The target, an XRE family transcriptional regulator from Chitinophaga: MNIGKAIQTLRTKKNITQKELAEKIGITQTGLSYIETGVKHPSENSLEKIANALGSSVAFIKLASLDLDKDVPQDKRAEFDELFPDFVATMQRLLIN

The starting design, an 85-residue minibinder: SQLTKDLLDKKQEIADLMSKRKNPLRSLAKELDAAVKEASDALAALKGAGGEEGDRLRSELTAGIFRAASVLEKAIMTFINSPSQ

Co-folded model of the target and the binder:
């Protein structure tokens, strides 16, 4: 999962700076930069604060973070694609809105 | 022996539970994906709508989208973590 990339995408789409988001959730701008670049994994509490500050949800950010090639076991990938055939397209549409 | 019979009964019980899990996950995933698409399309169609009715509709659609995302995330993680080695 690339949670940092999903956070960065949502933040920039809403025209919120790293400084503004960091201030809203009570961390340093450097700390947020480490989260967005994947240097540091956010705690569940931080992720909840980030989601709320972005007008989103933890579940939505986690869905947007999925890397199907890495997060879906290779022996389950064919069945995953059968169960969730429109997953990528759906996530892109949700990220746009 | 009774132990052998108990093990065979447990094996069948587990197979039945796995079959039920797979079927509900497939139906759930498709229904929720369709619901998420419908909500996303409706939200996009509401861009530019104004007034109190527009605000109420956006709030309801946003809540519905996040509710659908929560159930979908649970379904995906249940599938990824299920025992199927």
């Amino acid at each position: 999962m690339n949670i940092g990339k999903a956070i960065q995408t949502l933040r920039t789409k809403k025209n919120i700076t790293q400084k503004e988001l960091a201030e809203k959730i009570g961390i340093t701008q450097t700390g947020l930069s480490y989260i967005e670049t994947g240097v540091k994994h956010p705690s569940e509490n931080s992720l909840e604060k980030i989601a709320n500050a972005l007008g989103s949800s933890v579940a939505f950010i986690k869905l947007a973070s999925l890397d199907l090639d890495k997060d879906v076991p290779q022996d389950k990938r064919a069945e995953f694609d059968e169960l969730f055939p429109d997953f990528v397209a759906t996530m892109q549409r949700l990220l746009i809105n | 022996s009774q132990l052998t019979k108990d093990l065979l009964d447990k094996k069948q019980e587990i197979a039945d539970l796995m079959s039920k899990r797979k079927n509900p996950l497939r139906s759930l995933a498709k229904e929720l994906d369709a619901a998420v698409k419908e909500a996303s399309d409706a939200l996009a169609a509401l861009k530019g709508a104004g007034g109190e009715e527009g605000d109420r509709l956006r709030s309801e659609l946003t809540a519905g989208i996040f509710r659908a995302a929560s159930v979908l995330e649970k379904a995906i993680m249940t599938f990824i973590n299920s025992p199927s080695q």

The site is a hydrophobic patch built from target Phe60, Leu63, Leu66, Phe80, Leu83, Phe84, Phe87 and Leu94, with charged residues nearby. The binder meets it with helices 2 and 3. All structures here are computed, and every effect on binding is predicted rather than measured. Each round changes the parent, the best design so far, and residues belong to the binder unless marked as the target's.

Round 1 changes Arg26 to Thr and Ala69 to Lys. Arg26, in helix 2, forms a salt bridge with target Glu82 and rests on target Leu83; Ala69, in helix 3, grazes target Ala59, Phe60 and Leu63. According to the prediction, the variant binds far worse than the parent. No reliable pose emerges. Burying a lysine charge in the hydrophobic patch is a likely cost, though the two changes are not separated.

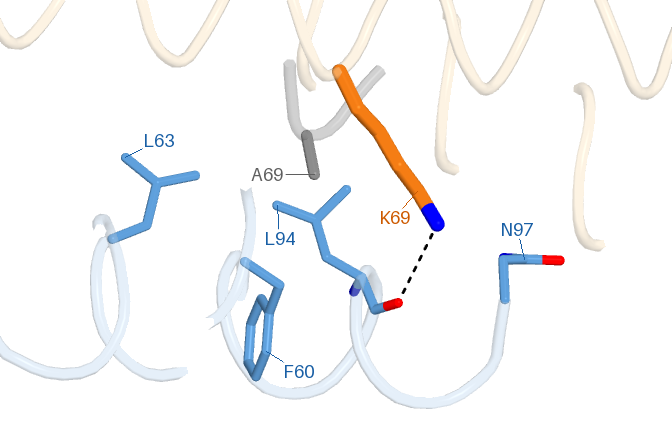
Ala69 to Lys near target Phe60, Leu63 and Leu94, with the old side chain gray, the new one orange and target residues blue. In every panel, a dashed line is a polar contact in that particular model; the discussion ignores those that don't recur across predictions.

Round 2 changes Ile65 to Val and Glu73 to Gly, both in helix 3. Ile65 brushes target Leu94, and Glu73 lies against target Lys62 and Leu63. For this variant, the predicted strength of binding shrinks. Its placement is uncertain, but glycine offers no side chain for packing and may loosen the helix.

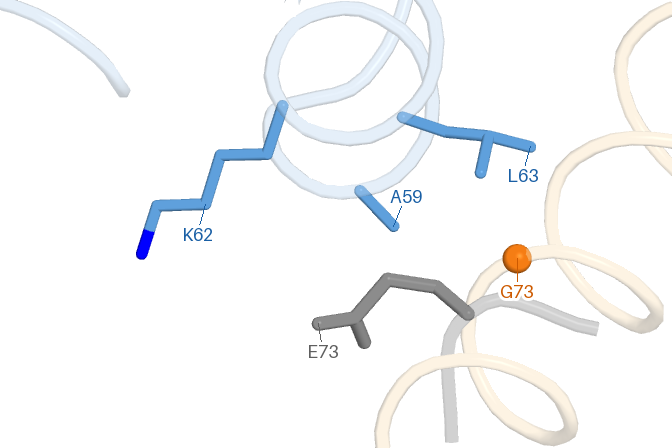
Glu73 to Gly beside target Ala59, Lys62 and Leu63.

Round 3 changes Ala69 to Asn and Glu73 to Asp, two positions a turn apart that both reach target Leu63. With these changes, computed binding goes down sharply. There is no dependable pose to inspect. Both new side chains are short and polar, probably a poor match for a leucine surface.

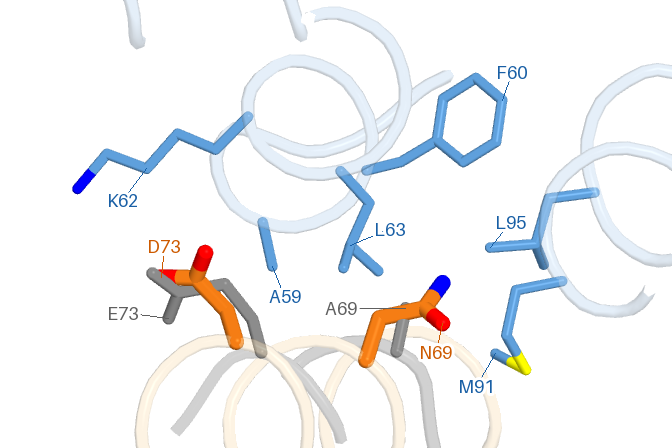
Ala69 to Asn and Glu73 to Asp near target Ala59, Phe60, Lys62 and Leu63.

Round 4 changes Ala44 to Ser and Ile80 to Arg. Ala44, in helix 2, just reaches target Asn97; Ile80, in helix 3, sits on target Val72 and makes a backbone hydrogen bond with target Lys76. Following these changes, the target is expected to be bound far worse than by the parent. The complex is poorly defined, perhaps because arginine cannot replace a compact hydrophobic contact.

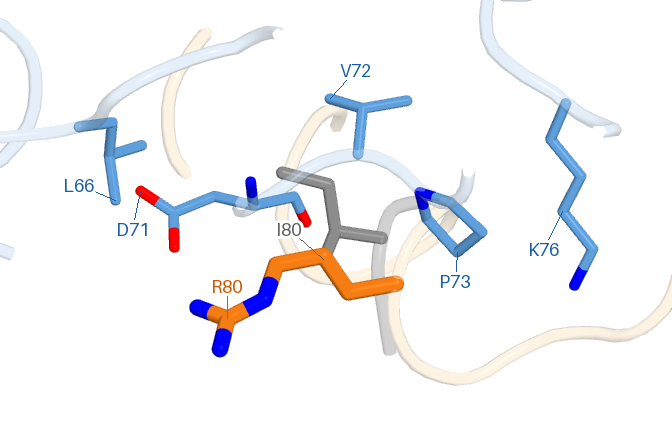
Ile80 to Arg near target Leu66, Val72 and Lys76.

Round 5 changes Leu43 to Asn and Ile65 to Leu. Leu43, in helix 2, has no lasting target contact, and Ile65 only skims target Leu94. It would seem that the pair leaves predicted affinity about where it was, and the parent stays. Leu65 grazes target Phe60. The binder shifts, bringing helix 1 onto target Thr90, Arg93 and Leu94 while helix 2 loses contacts, a trade that may come out even.

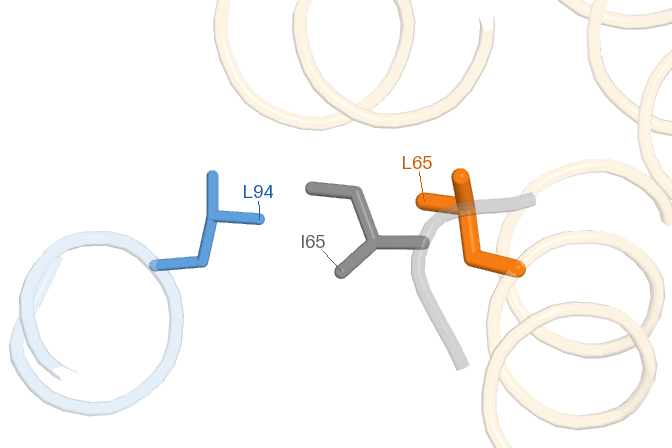
Ile65 to Leu beside target Leu94.

Round 6 changes Ile76 to Tyr and Gln85 to Trp. Ile76, in helix 3, nestles among target Leu66, Phe80, Phe84 and Phe87; the terminal Gln85 makes no regular contact. Binding drops steeply, per the model. No convincing pose forms, and a plausible cause is that tyrosine is too large or too polar for this cluster.

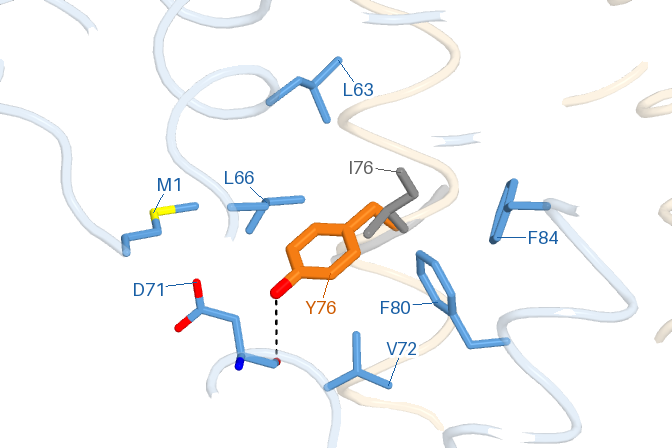
Ile76 to Tyr among target Leu63, Leu66, Phe80 and Phe84.

Round 7 changes Arg26 to Gln and Ser84 to Glu. Arg26 contacts target Glu82 and Leu83, while Ser84, in the tail, brushes target Asp75 and Lys76. According to the prediction, the variant binds much like the parent, which is kept. Gln26 only grazes target Leu83, Glu84 has no stable partner, and Ser82 loses a hydrogen bond to target Lys76. The Arg26 salt bridge looks dispensable, which points toward Lys69 as the trouble in round 1.

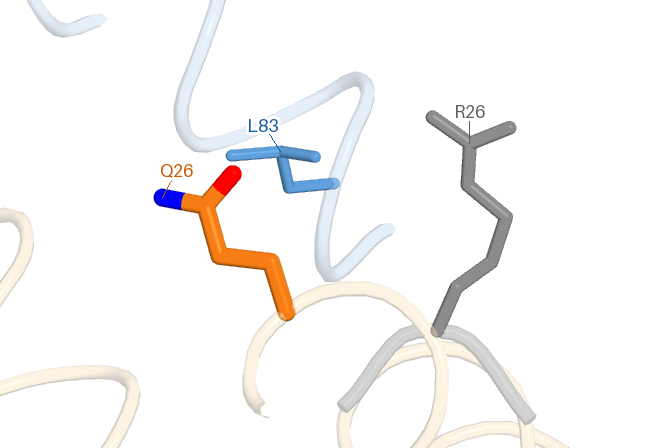
Arg26 to Gln beside target Leu83, with the parent overlaid on the new pose.

Round 8 changes Asp33 to Lys and Ala69 to Phe. Asp33, in helix 2, sits near the like charge of target Asp86, and Ala69 hardly reaches the hydrophobic patch. The modelled strength of binding persists, and neither change is kept. Phe69 presses against target Phe60, Leu63 and Leu94, but Lys33 finds no partner. Losses may offset the new packing: Asp41 gives up its salt bridge to target Arg93, and Phe66 comes off target Phe60.

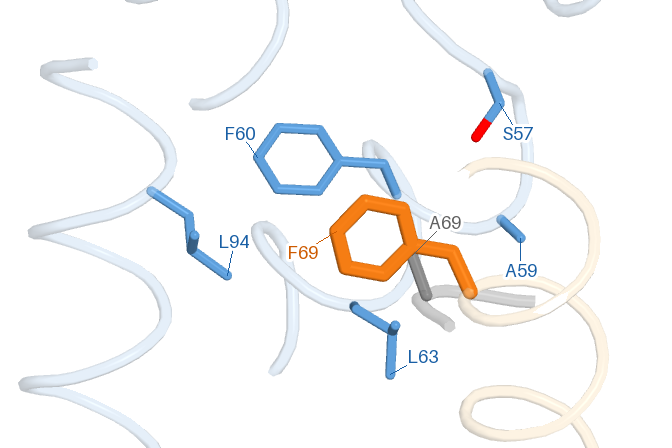
Ala69 to Phe near target Phe60, Leu63 and Leu94.

Round 9 changes Lys47 to Thr and Glu73 to Asp. Lys47, in a loop, lightly touches target Asn97; Glu73 leans on target Lys62 and Leu63. With this pair, predicted binding goes far down. The pose is unresolved. Asp73 is shared with round 3, suggesting that its shorter reach or weaker preference for helices is costly even though the charge is preserved.

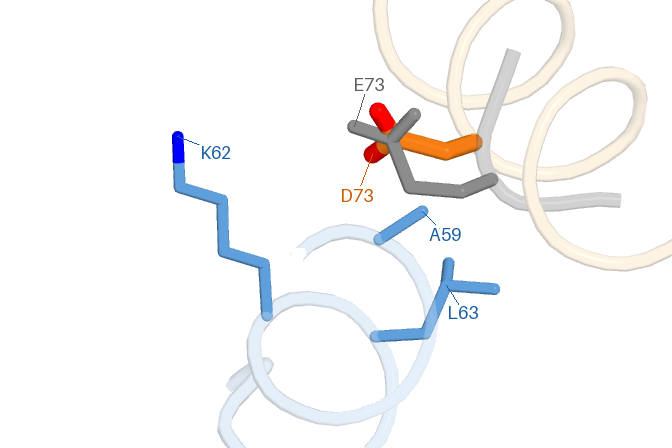
Glu73 to Asp beside target Ala59, Lys62 and Leu63.

Round 10 changes Lys22 to Arg and Ala29 to Tyr. Lys22 is a loop residue with no consistent target contact, and Ala29, in helix 2, meets target Phe84. The target is expected to be bound about as well as by the parent, which remains. Tyr29 keeps that contact and hydrogen bonds to the backbone of target Leu83. The binder again shifts toward helix 1, and contacts lost on helix 2 may cancel the gains.

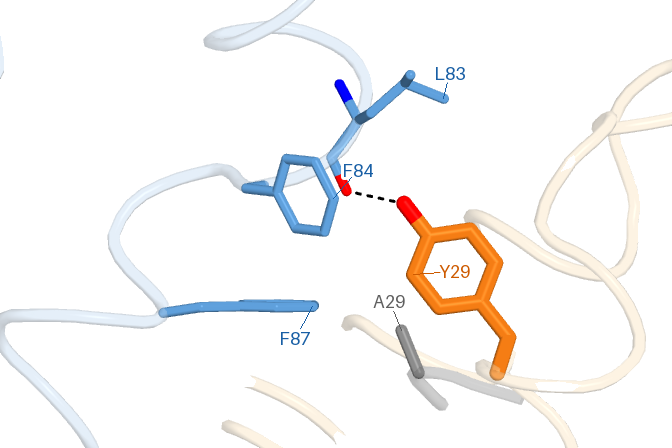
Ala29 to Tyr near target Leu83, Phe84 and Phe87, with the parent overlaid on the new pose.

Round 11 changes Ile76 to Met and Ile80 to Lys. The first sits in the target's phenylalanine cluster, the second on target Val72. It would seem that these changes leave computed affinity much lower. No trustworthy pose results. Together with rounds 4 and 6, this suggests a preference for compact, branched hydrophobic side chains here, although neither position is changed alone.

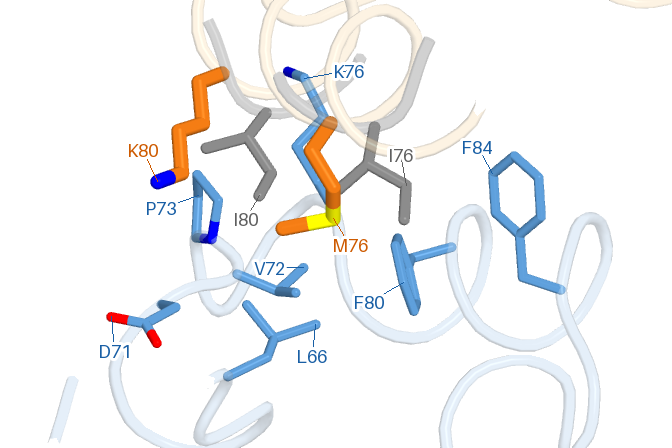
Ile76 to Met and Ile80 to Lys near target Leu66, Val72, Phe80 and Phe84.

Round 12 changes Leu17 to Ala and Ala69 to Phe. Leu17, in helix 1, has no settled target contact; Ala69 skims target Ala59, Phe60 and Leu63. Binding rises, per the model, and this variant becomes the parent. Phe69 again engages target Phe60, Leu63 and Leu94. The binder shifts: Ala17 brushes target Leu83, Arg21 forms a salt bridge with target Glu79, and helix 2 releases target Leu83 and Phe84. Since Phe69 brings no net gain in round 8, it may need the smaller residue at 17 to let helix 1 settle in.

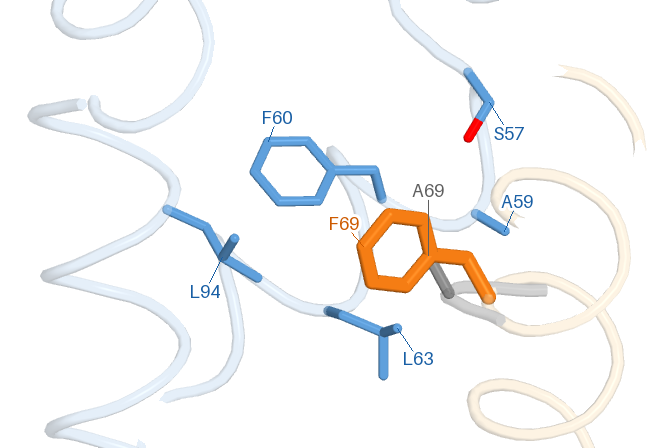
Ala69 to Phe beside target Ala59, Phe60, Leu63 and Leu94.

Round 13 changes Leu3 to Asp and Asp6 to Trp in helix 1. Both contact target Arg93, Leu3 by packing and Asp6 through a salt bridge. According to the prediction, the variant binds about the same as the parent, and it is set aside. Asp3 takes over the salt bridge, while Trp6 lies on target Thr90 and Arg93. The positions appear to swap jobs.

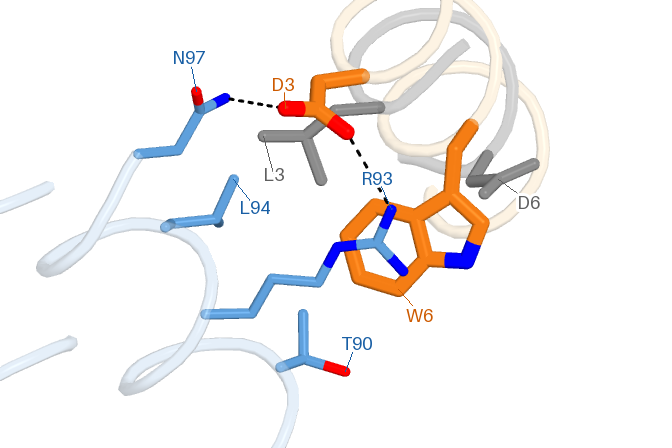
Leu3 to Asp and Asp6 to Trp near target Thr90, Arg93 and Leu94.

Round 14 changes Leu7 to Met and Phe79 to Tyr. Leu7, in helix 1, touches target Leu94; Phe79, in helix 3, fits among target Lys76, Glu79, Phe80, Leu83 and Phe84. The predicted strength of binding shrinks greatly. Tyr79 hydrogen bonds to target Glu79 but leaves the hydrophobic residues, Met7 disengages, and a shift in pose costs Arg21 its bridge to target Glu79. The hydroxyl may draw the ring away from more valuable packing.

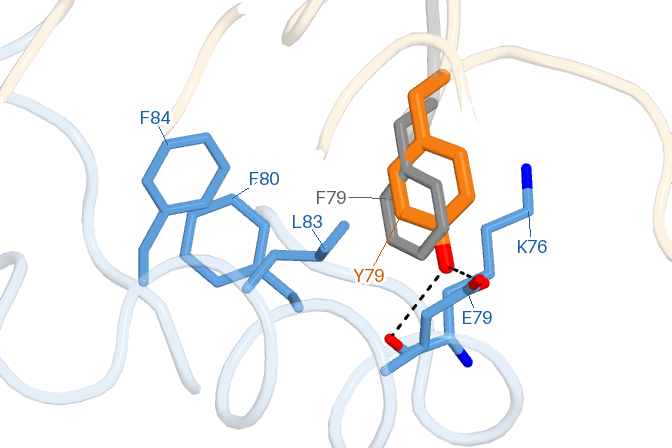
Phe79 to Tyr among target Lys76, Glu79, Phe80, Leu83 and Phe84.

Round 15 changes Thr4 to Val and Glu73 to His. Thr4, in helix 1, has no regular target partner, and Glu73 rests on target Ala59, Lys62 and Leu63. With these changes, modelled binding goes up, and both carry forward. His73 lies against target Lys62 and Leu63, Val4 stays out of the interface, and Leu3 gains target Asn97. A largely neutral ring may suit the patch's edge better than a carboxylate, though Val4 could also contribute.

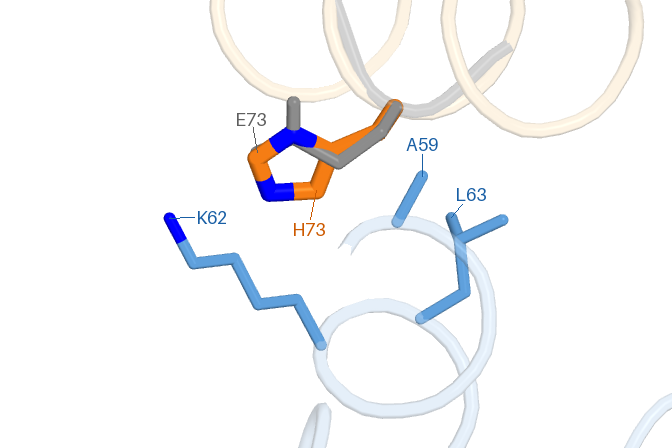
Glu73 to His beside target Ala59, Lys62 and Leu63.

Round 16 changes Phe66 to Asp and His73 back to Glu. Phe66, in helix 3, covers target Ser56 and Ser57, and His73 meets target Lys62 and Leu63. The target is expected to be bound worse than by the parent. Glu73 keeps the same partners, but Asp66 only grazes target Ser57, and Leu3 slips off target Leu94. Lost aromatic packing and the reversal may both matter.

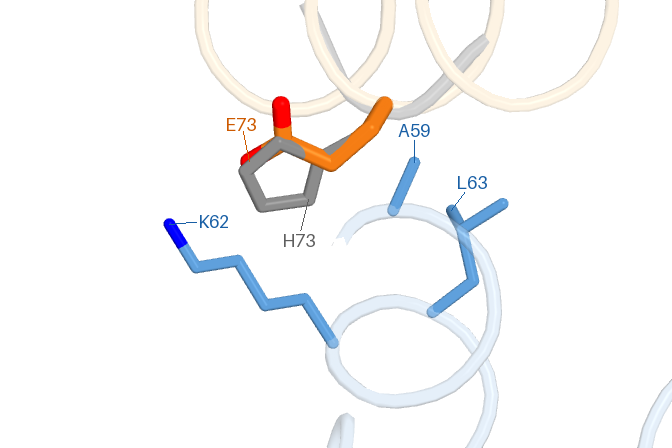
His73 to Glu beside target Ala59, Lys62 and Leu63.

Round 17 changes Lys11 to Leu in helix 1 and Arg67 to Glu in helix 3. Neither has a sustained target contact. It would seem that the pair leaves predicted affinity much higher, and both changes are kept. The new residues also stay off the target, while Lys10 gains packing against target Pro85 and Asp86, and Ala75 against target Phe84. Direct contacts at the changed positions do not explain the gain; an effect on the helical bundle is possible.

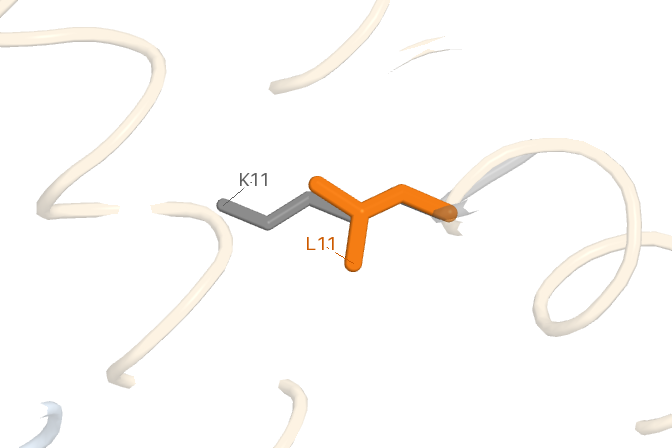
Lys11 to Leu, with no target residue near enough to draw.

The best design carries Thr4 to Val, Lys11 to Leu, Leu17 to Ala, Arg67 to Glu, Ala69 to Phe and Glu73 to His. It is predicted to bind far better than the start, through a confidently modelled interface.

Its sequence: SQLVKDLLDKLQEIADAMSKRKNPLRSLAKELDAAVKEASDALAALKGAGGEEGDRLRSELTAGIFEAFSVLHKAIMTFINSPSQ

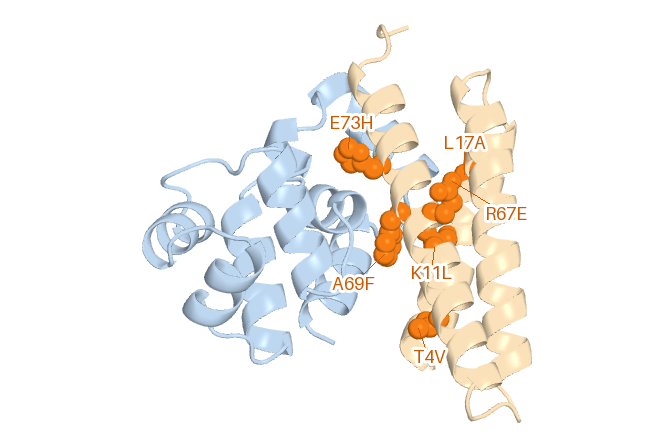
The final complex, with the target pale blue, the binder pale orange and side chains that differ from the start as orange spheres.

For this target, the predictions favor a hydrophobic face on helix 3: Phe69 against target Phe60, Leu63 and Leu94, Leu72 and Ile76 around target Phe84, Phe79 on target Phe80 and Leu83, and Ile80 on target Val72. Rings at 66 and 73 suit the edge. Helix 1 and its following loop add support, with Leu7 on target Leu94, a small residue at 17, an acid facing target Arg93, and Lys10 and Arg21 pairing with the target's acids. Positions outside the interface, such as 11 and 67, also deserve attention.

The predictions disfavor lysine or asparagine at 69, glycine or aspartate at 73, tyrosine or methionine at 76, tyrosine at 79, positive charge at 80 and possibly aspartate at 66. Because every change comes paired with another, these preferences are inferences, firmest where several rounds agree.